# Side-chain changes in a minibinder against a Colletotrichum DUF7907 protein

A tryptophan, flanked by phenylalanine and leucine in a β-strand, marks the site addressed on the DUF7907 domain-containing protein from Colletotrichum. The starting 63-residue minibinder lays its own strand alongside this one and rests its second helix on neighboring residues. All structures and outcomes below are model predictions, and none has been tested experimentally.

Target sequence: MKTASVLALLGVTSATAQFTNQTKPFWLKFSPTNDSSVVTYLASCHSGAGQAGLCPETGGSSHTQYFLNETQSDYQGHILGALTWDQPIGNGNPISSGMNLSPQLVSNGAIPIFSPGDSALFTLGFDENEALFIATNADDSRAAPNAPNYSLEAYYRWHVCWTFVGNYFYKSLVWVTAGAPSNP

Starting binder: SDLDDAELLALVRRLRKDPEQRDRAFELYMELMERHGNTSYRVRSVLVFYDENGNPIPPSKVR

Predicted complex (target, then binder):
């Protein structure tokens, strides 16, 4: 039990939970899926104490640098990892903060939130065109009830939507879990 | 915005030419996309570029 079954589970978990490398810094740009000529950049935006969202950059002076903390897992040769930034704190060195997706109970839009600690999503990757994807098991809307697709696939469900976080309405990058965004 | 699609697009194209107005131009372009249900985006990494002195170049100057 401990060796065979646990190693198989721990093997997958350990590979996805252990970071072996950190990339050089990069910026994130985004554009409408159907018009790559219109480009702007993403920045870490305030979303409450000790955390930040991922928002269209406003103004030209702040340029958030991001990193990918790489695991040993890949999707089609593209290394998977956690997206991080060095979050400023008022009285100390910046703290590395990883992105996860915060689901909303009555919306199909999950909100990117960076926070310190070990809760980051670590199945993010960049494809051959440097495009950010999440690698995960198949969208269950495409499978027959008794024939699930367990293969990893890359998904690119990024949208820019009006978002309510804390006491603020603002435009944010979001992940639409299925279908079109219910509150764009 | 009260502008129709053609007026809004013309405004976006005009504002996009002015570096100080690019953020506003993009916000208006997002409004145009929303009117047509086009809220899907691609997110891409861009390596931080450095000048000859080793200082990072702002992203607005990379494009």
């Amino acid at each position: 039990m401990k060796t065979a079954s646990v190693l198989a589970l721990l093997g997958v978990t350990s590979a996805t939970a252990q970071f072996t490398n950190q990339t050089k810094p990069f910026w994130l740009k985004f554009s409408p899926t159907n018009d790559s000529s219109v480009v702007t950049y993403l920045a870490s935006c305030h979303s409450g104490a000790g955390q930040a969202g991922l928002c269209p950059e406003t103004g030209g002076s702040s340029h958030t640098q991001y990193f990918l903390n790489e695991t040993q897992s890949d999707y089609q040769g593209h290394i998977l990892g956690a997206l991080t930034w060095d979050q400023p704190i008022g009285n100390g060195n910046p703290i590395s903060s990883g992105m996860n997706l915060s689901p909303q109970l009555v919306s199909n839009g999950a909100i990117p939130i960076f926070s310190p600690g070990d809760s980051a999503l670590f199945t993010l990757g960049f494809d051959e065109n440097e495009a950010l994807f999440i690698a995960t098991n198949a969208d269950d809307s495409r499978a027959a009830p008794n024939a699930p697709n367990y293969s990893l696939e890359a998904y690119y469900r990024w949208h820019v939507c009006w978002t309510f976080v804390g006491n603020y309405f603002y435009k944010s990058l979001v992940w639409v879990t299925a279908g079109a965004p219910s509150n764009p | 915005s009260d502008l129709d699609d053609a007026e809004l697009l013309a405004l976006v194209r005009r504002l996009r030419k002015d570096p100080e107005q690019r953020d506003r131009a993009f916000e208006l372009y997002m409004e145009l996309m929303e009117r047509h249900g086009n809220t899907s985006y691609r997110v891409r990494s861009v390596l931080v570029f450095y000048d000859e002195n080793g200082n990072p170049i702002p992203p607005s100057k990379v494009r």

Each design is compared with the baseline, the best design up to that point. Changes always refer to the binder, and when made together they share one outcome.

## R16K + D23W + R42P

R16K + D23W + R42P likely favors complex formation by a large margin and becomes the baseline. In the first helix, K16 gains a hydrogen bond to target S37. In the second, W23 lies against target T58 and G59, replacing aspartate's bond to G59. The binder also repositions, with strand residue 42 pairing with target T33 instead of S31. Proline has no backbone NH to donate, which may encourage this new register.

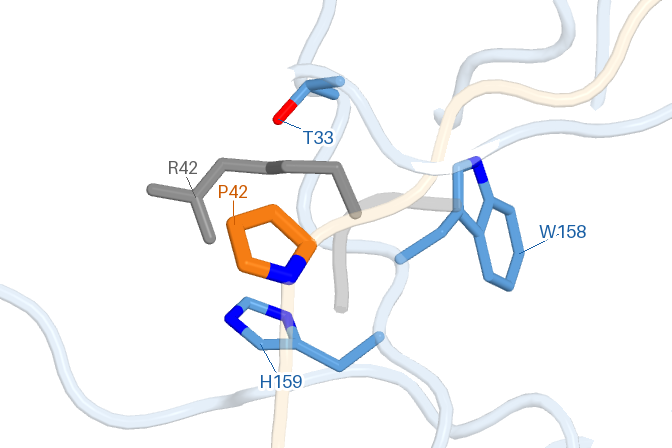
R42P near target T33, W158 and H159, with the old binder overlaid on the new pose (old side chain gray, new orange, target residues blue). These views use one predicted model apiece and draw its polar contacts as dashes; a bond that most other predictions lack is treated as absent in the text.

## M30I + P42F

It seems that M30I + P42F, placed in the baseline, is strongly unfavorable to predicted binding. Helix residue 30 trades target K171 for V160. F42 returns to the earlier pairing with target S31, and as the binder moves, W23 loses target G59. Proline may therefore help hold the register.

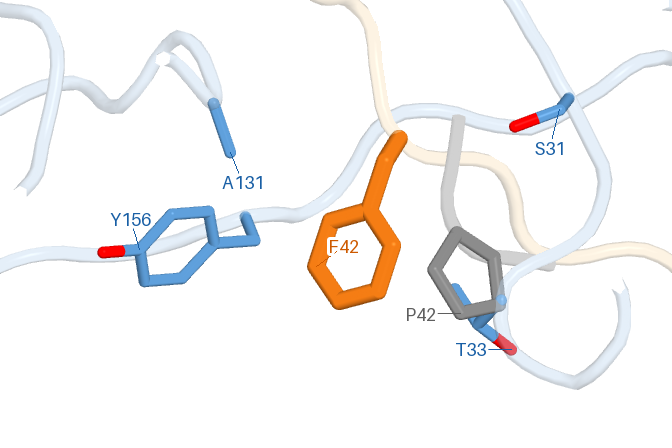
P42F near target S31, T33 and Y156, with the old binder overlaid on the new pose.

## W23D + Y41F + P42R

W23D + Y41F + P42R is predicted to compromise affinity severely. D23 hydrogen-bonds to target T40 in place of tryptophan's contact with T58 and G59. The strand slides back again: R42 pairs with target S31, and F41 displaces binder V43 from target F30.

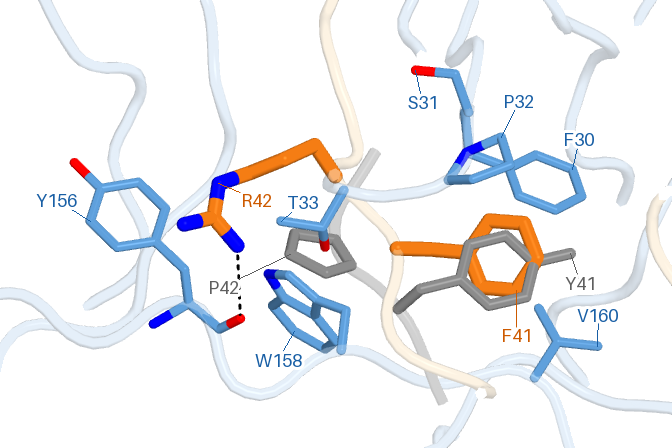
Y41F + P42R near target F30, S31 and W158, with the old binder overlaid on the new pose.

## P19K + E34F + S40G

P19K + E34F + S40G likely disfavors complex formation. Loop residues 19 and 40 contribute little contact before or after. Helix residue F34 still touches target W162 and K171, but cannot form glutamate's hydrogen bond and salt bridge with them, a plausible cost.

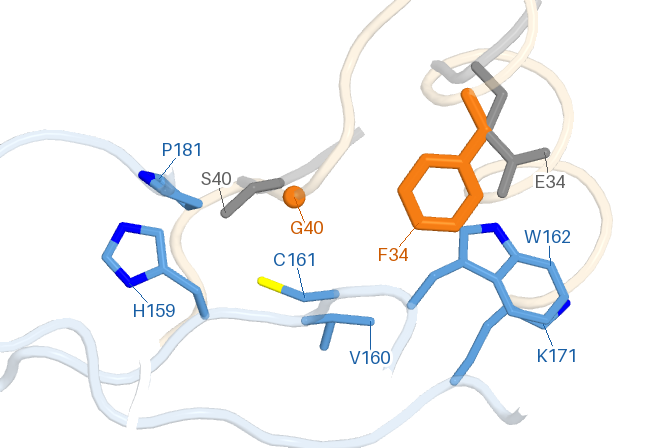
E34F + S40G near target V160, W162 and K171.

## V46N + V62A

V46N + V62A appears favorable to predicted binding and becomes the baseline. N46 keeps the strand pairing with target K29 and adds a hydrogen bond to the backbone of target N129, which valine's side chain cannot make. Near the C-terminus, A62 exchanges packing against target K24 for a backbone bond to it.

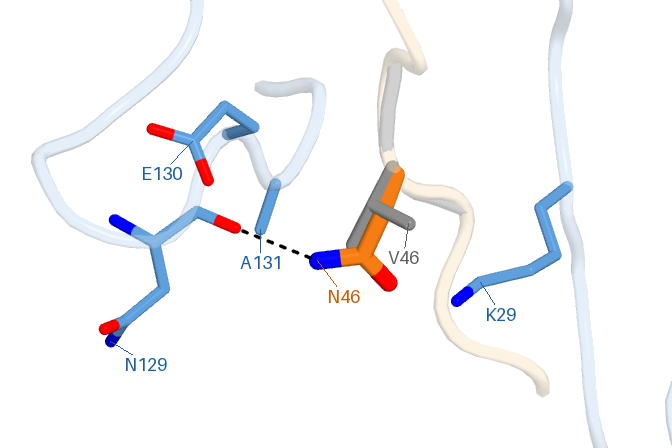
V46N near target K29, N129 and E130.

## W23F + S45A + K61E

W23F + S45A + K61E sharply compromises modelled affinity. The smaller F23 touches target E57 and T58 but misses G59. Strand residue A45 lacks the hydroxyl that bonded to the backbone of target K29, and loop residue 61 loses a marginal contact with target K24. The first two losses are the likelier causes.

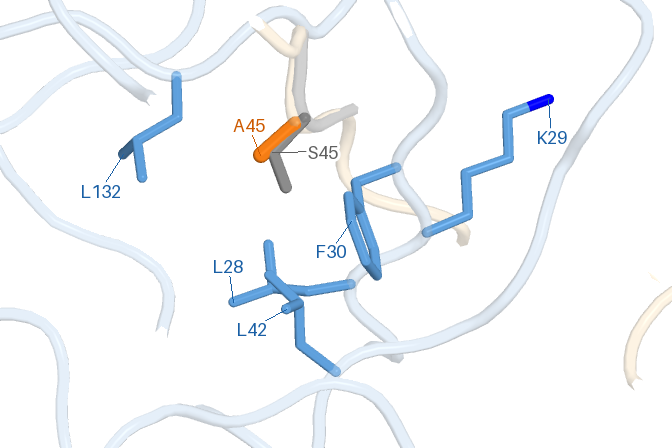
S45A near target K29, F30 and L132.

## L47P + Y50L

L47P + Y50L likely disfavors complex formation. Strand residue P47 loses the backbone bond to target E130 and contact with L28 and L132. Unlike position 42, this position seems to need its NH. Loop residue L50 stays against target P25, F26 and W27 but cannot hydrogen-bond to Q65.

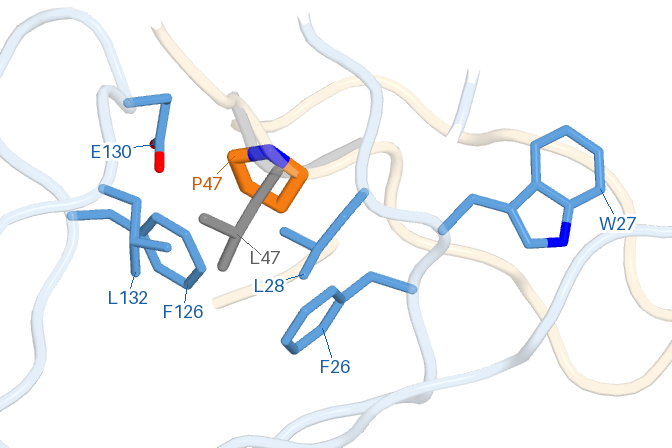
L47P near target L28, F126, E130 and L132.

## S45G + L47I

S45G + L47I seems highly unfavorable to predicted binding. The strand slips, so G45 pairs with target W158 instead of L132. I47 leaves target F26 and F126 for the pocket lined by L28, L42, W158 and L173. Flexible glycine and the pocket's apparent fit for a branched side chain may both promote the slip.

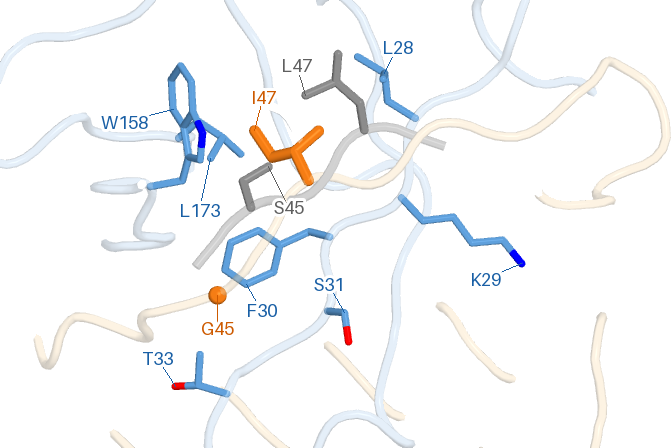
S45G + L47I near target L28, W158 and L173, with the old binder overlaid on the new pose.

## V43I + R44D

V43I + R44D is expected to compromise affinity. Both strand residues keep their backbone pairing, and I43 additionally reaches target L173. The shorter D44 touches target T33 but gives up arginine's contacts with A131 and Y156, which may outweigh that gain.

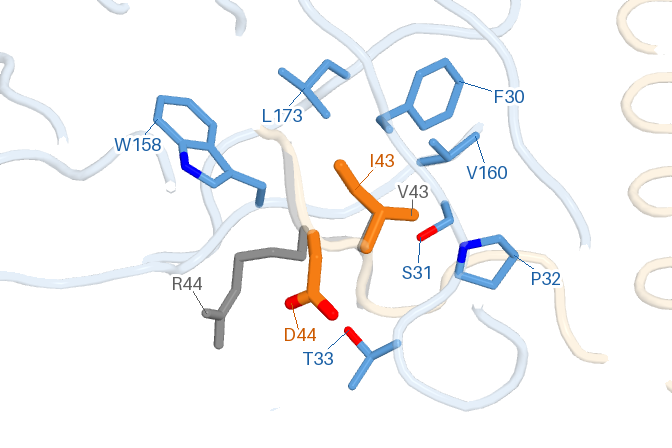
V43I + R44D near target F30, T33, W158 and L173.

## Y41L + L47W

Y41L + L47W likely favors complex formation and becomes the baseline. L41 keeps the backbone bond to target V160 while its side chain meets P32. W47 retains target F26, F126 and the E130 pairing, and trades L28 and L132 for L68. A broad indole plausibly suits this aromatic patch.

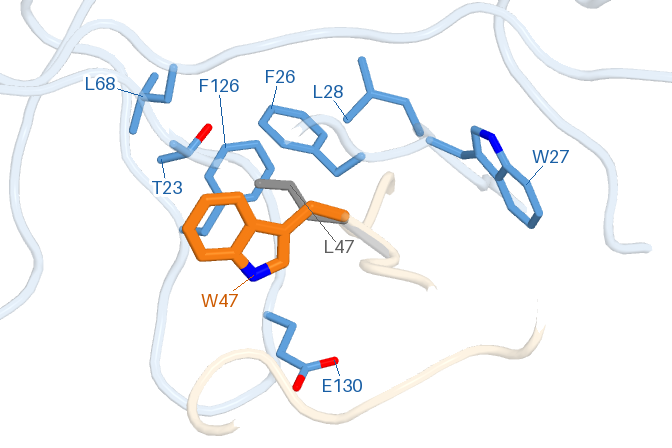
L47W near target F26, L68, F126 and E130.

## L41K + G54K

It seems that L41K + G54K is very unfavorable to predicted binding. K41 preserves leucine's contacts and adds a hydrogen bond to target N34, while loop residue K54 rests on target W27, which glycine only grazed. Binder P42 loses its packing against target T33, but the contacts do not explain so large a decline.

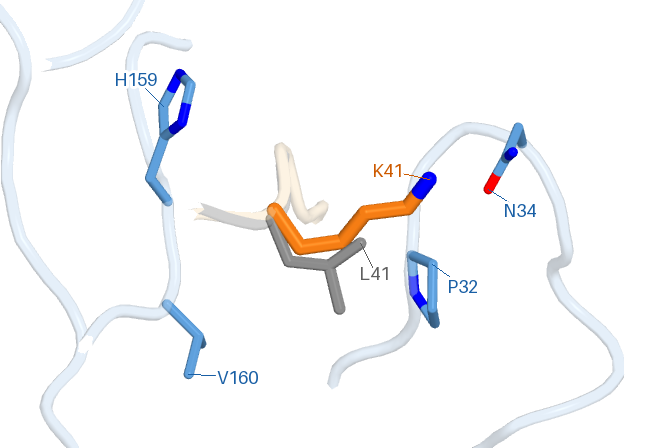
L41K near target P32, N34 and V160.

## R22I + F26M

R22I + F26M lowers computed affinity. In the helix, I22 still touches target V39 but lacks arginine's hydrogen bond to target Y41. M26 keeps target F30, V38 and T40 and gains P32, yet loses P56 and V160. A flexible chain may fill this hydrophobic surface less well than a ring.

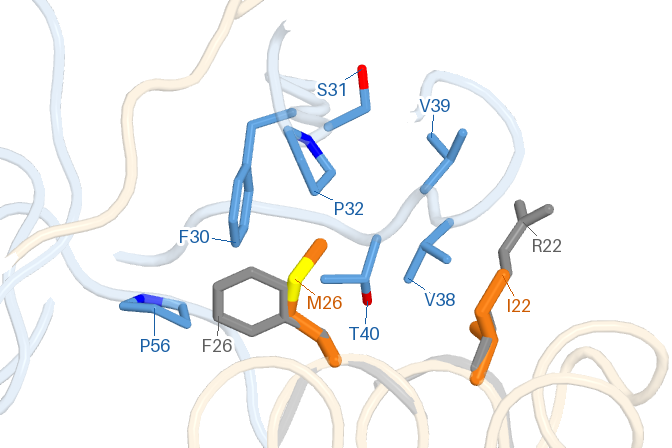
R22I + F26M near target F30, V39, T40 and P56.

## R22V + T39V + P42Q

R22V + T39V + P42Q likely disfavors complex formation strongly. The binder cannot be placed reliably, so its new contacts are unknown. The changes remove the arginine bonded to target Y41, a loop threonine with little contact, and the proline associated with the baseline register.

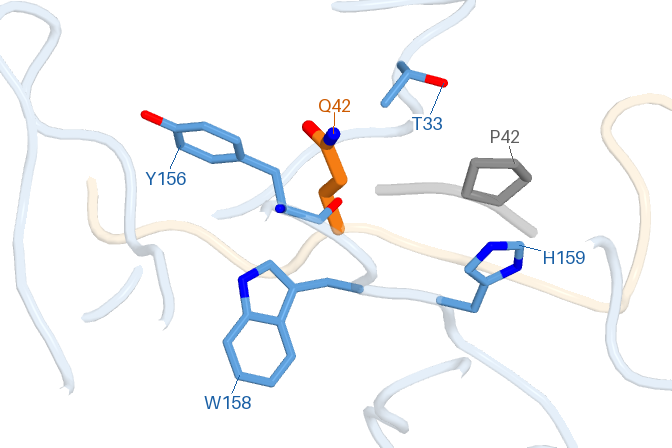
P42Q near target T33, W158 and H159, with the variant overlaid on the earlier design's pose.

## R44I + W47Y

R44I + W47Y appears markedly unfavorable to predicted binding. I44 leaves target S31, A131 and Y156 for the pocket around L28, L132 and L173, and Y47 moves from the aromatic patch to pair with target W27. As with I47, a new isoleucine occupies this pocket in a displaced strand, suggesting that it offers a competing register.

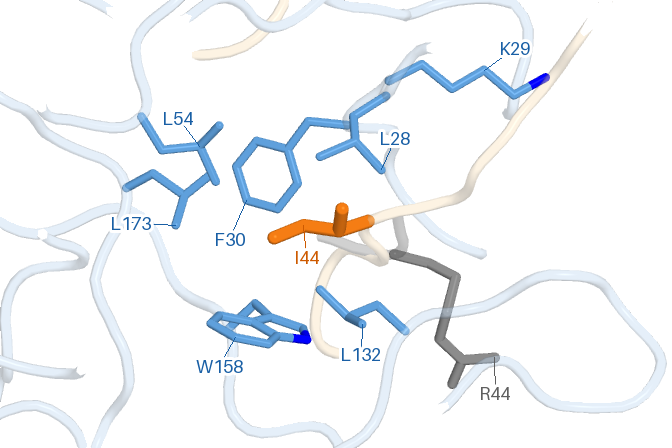
R44I near target L28, L132, W158 and L173.

## R22A + W23R + F26Y

R22A + W23R + F26Y is predicted to compromise affinity greatly. A22 and R23 make no lasting target contact, and Y26 leaves the surface around target F30, merely brushing V106. Altering these neighboring anchors together apparently dislodges the helix.

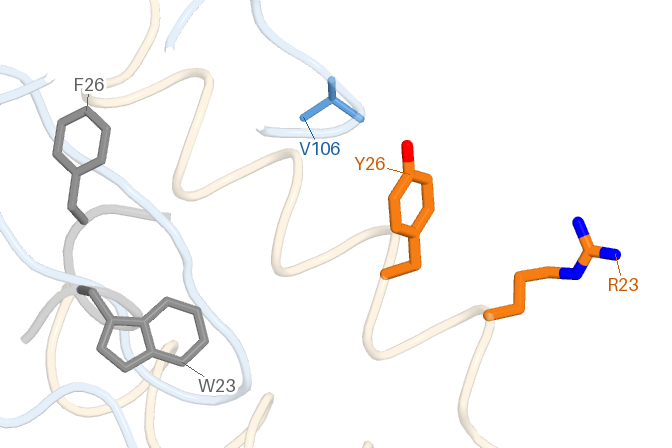
W23R + F26Y and target V106, with the old binder overlaid on the new pose.

## F26Q + T39D + N46I

F26Q + T39D + N46I likely disfavors complex formation by a large margin. Polar Q26 retains only target T40 from phenylalanine's largely hydrophobic surroundings, probably the main loss. D39 remains peripheral, and I46 keeps its pairing with target K29 but loses the bond to N129.

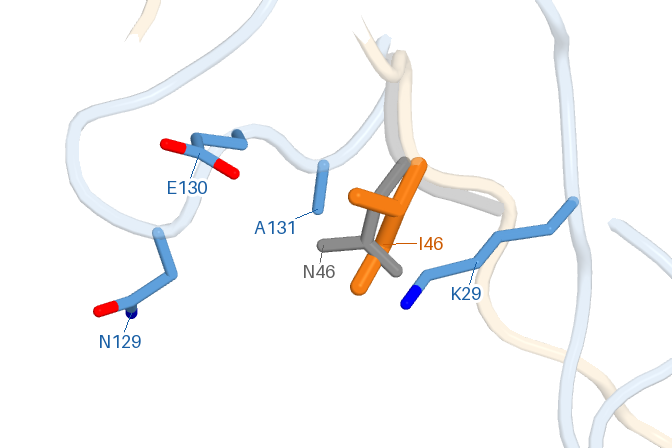
N46I near target K29, N129 and E130.

## W23E + Y29F + Y50F

W23E + Y29F + Y50F seems strongly unfavorable to predicted binding. E23 bonds to the backbone of target G59 but sits near target E57, where like charges may repel. Helix residue F29 preserves tyrosine's packing against target P32, D35 and V38, while F50 stays in place without the hydrogen bond to target Q65.

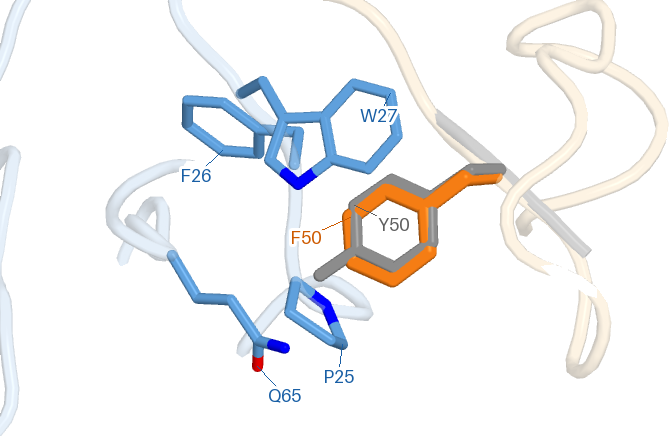
Y50F near target P25, F26, W27 and Q65.

## N46H + R63Y

N46H + R63Y largely spares modelled affinity, and the baseline is retained. H46 keeps its pairing with target K29 and touches A131, but loses the bond to N129. Terminal Y63 gives up the salt bridge to target E70. Neither polar interaction appears essential.

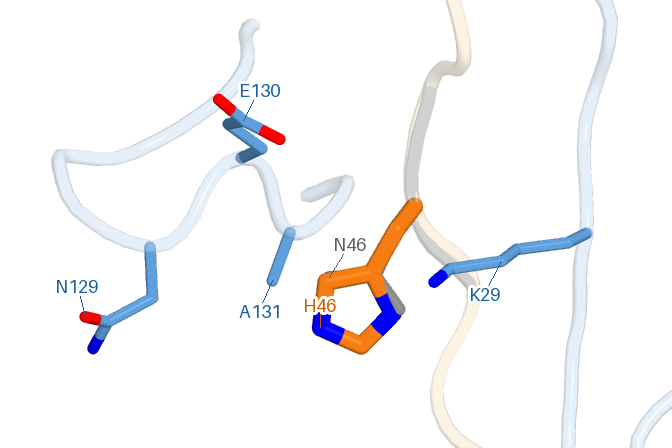
N46H near target K29, E130 and A131.

## The resulting binder

The best design carries R16K + D23W + Y41L + R42P + V46N + L47W + V62A. It is predicted to bind far better than the start, with a confidently modelled interface.

Final binder: SDLDDAELLALVRRLKKDPEQRWRAFELYMELMERHGNTSLPVRSNWVFYDENGNPIPPSKAR

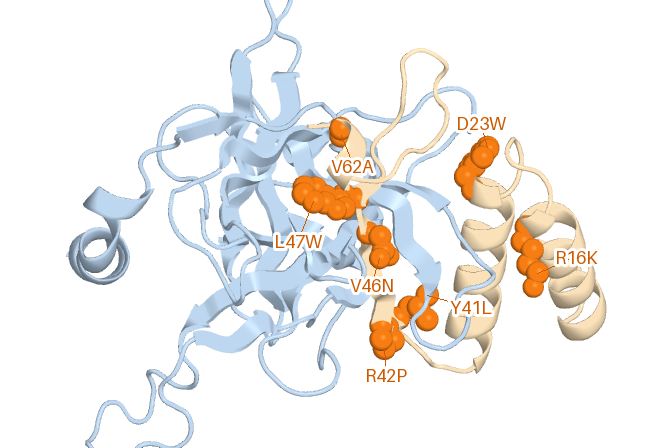
The final complex, with the target pale blue, the binder pale orange and side chains that differ from the start as orange spheres.

## What the target wants

The predictions favor a binder strand, residues 41 to 48, paired in one register with target W27 to T33 on one side and E130, L132, W158 and V160 on the other. Since every design combines changes, individual preferences are inferences. They point to leucine at binder position 41, proline at 42, a compact hydrophobic residue at 43, a long arginine at 44, a serine hydroxyl at 45 and tryptophan at 47, against target F26, L68 and F126. Binder Y50 extends the interface with a bond to target Q65, while positions 46 and 63 seem more tolerant.

On the binder's second helix, the predictions favor R22 toward target Y41, W23 over target T58 and G59, phenylalanine at 26 against target F30 and V38, and E34 toward target W162. They disfavor charge at binder positions 23 and 41, polarity at 26, proline at 47, and strand changes such as glycine at 45 or isoleucine at 44 or 47 that accompany a slip in register.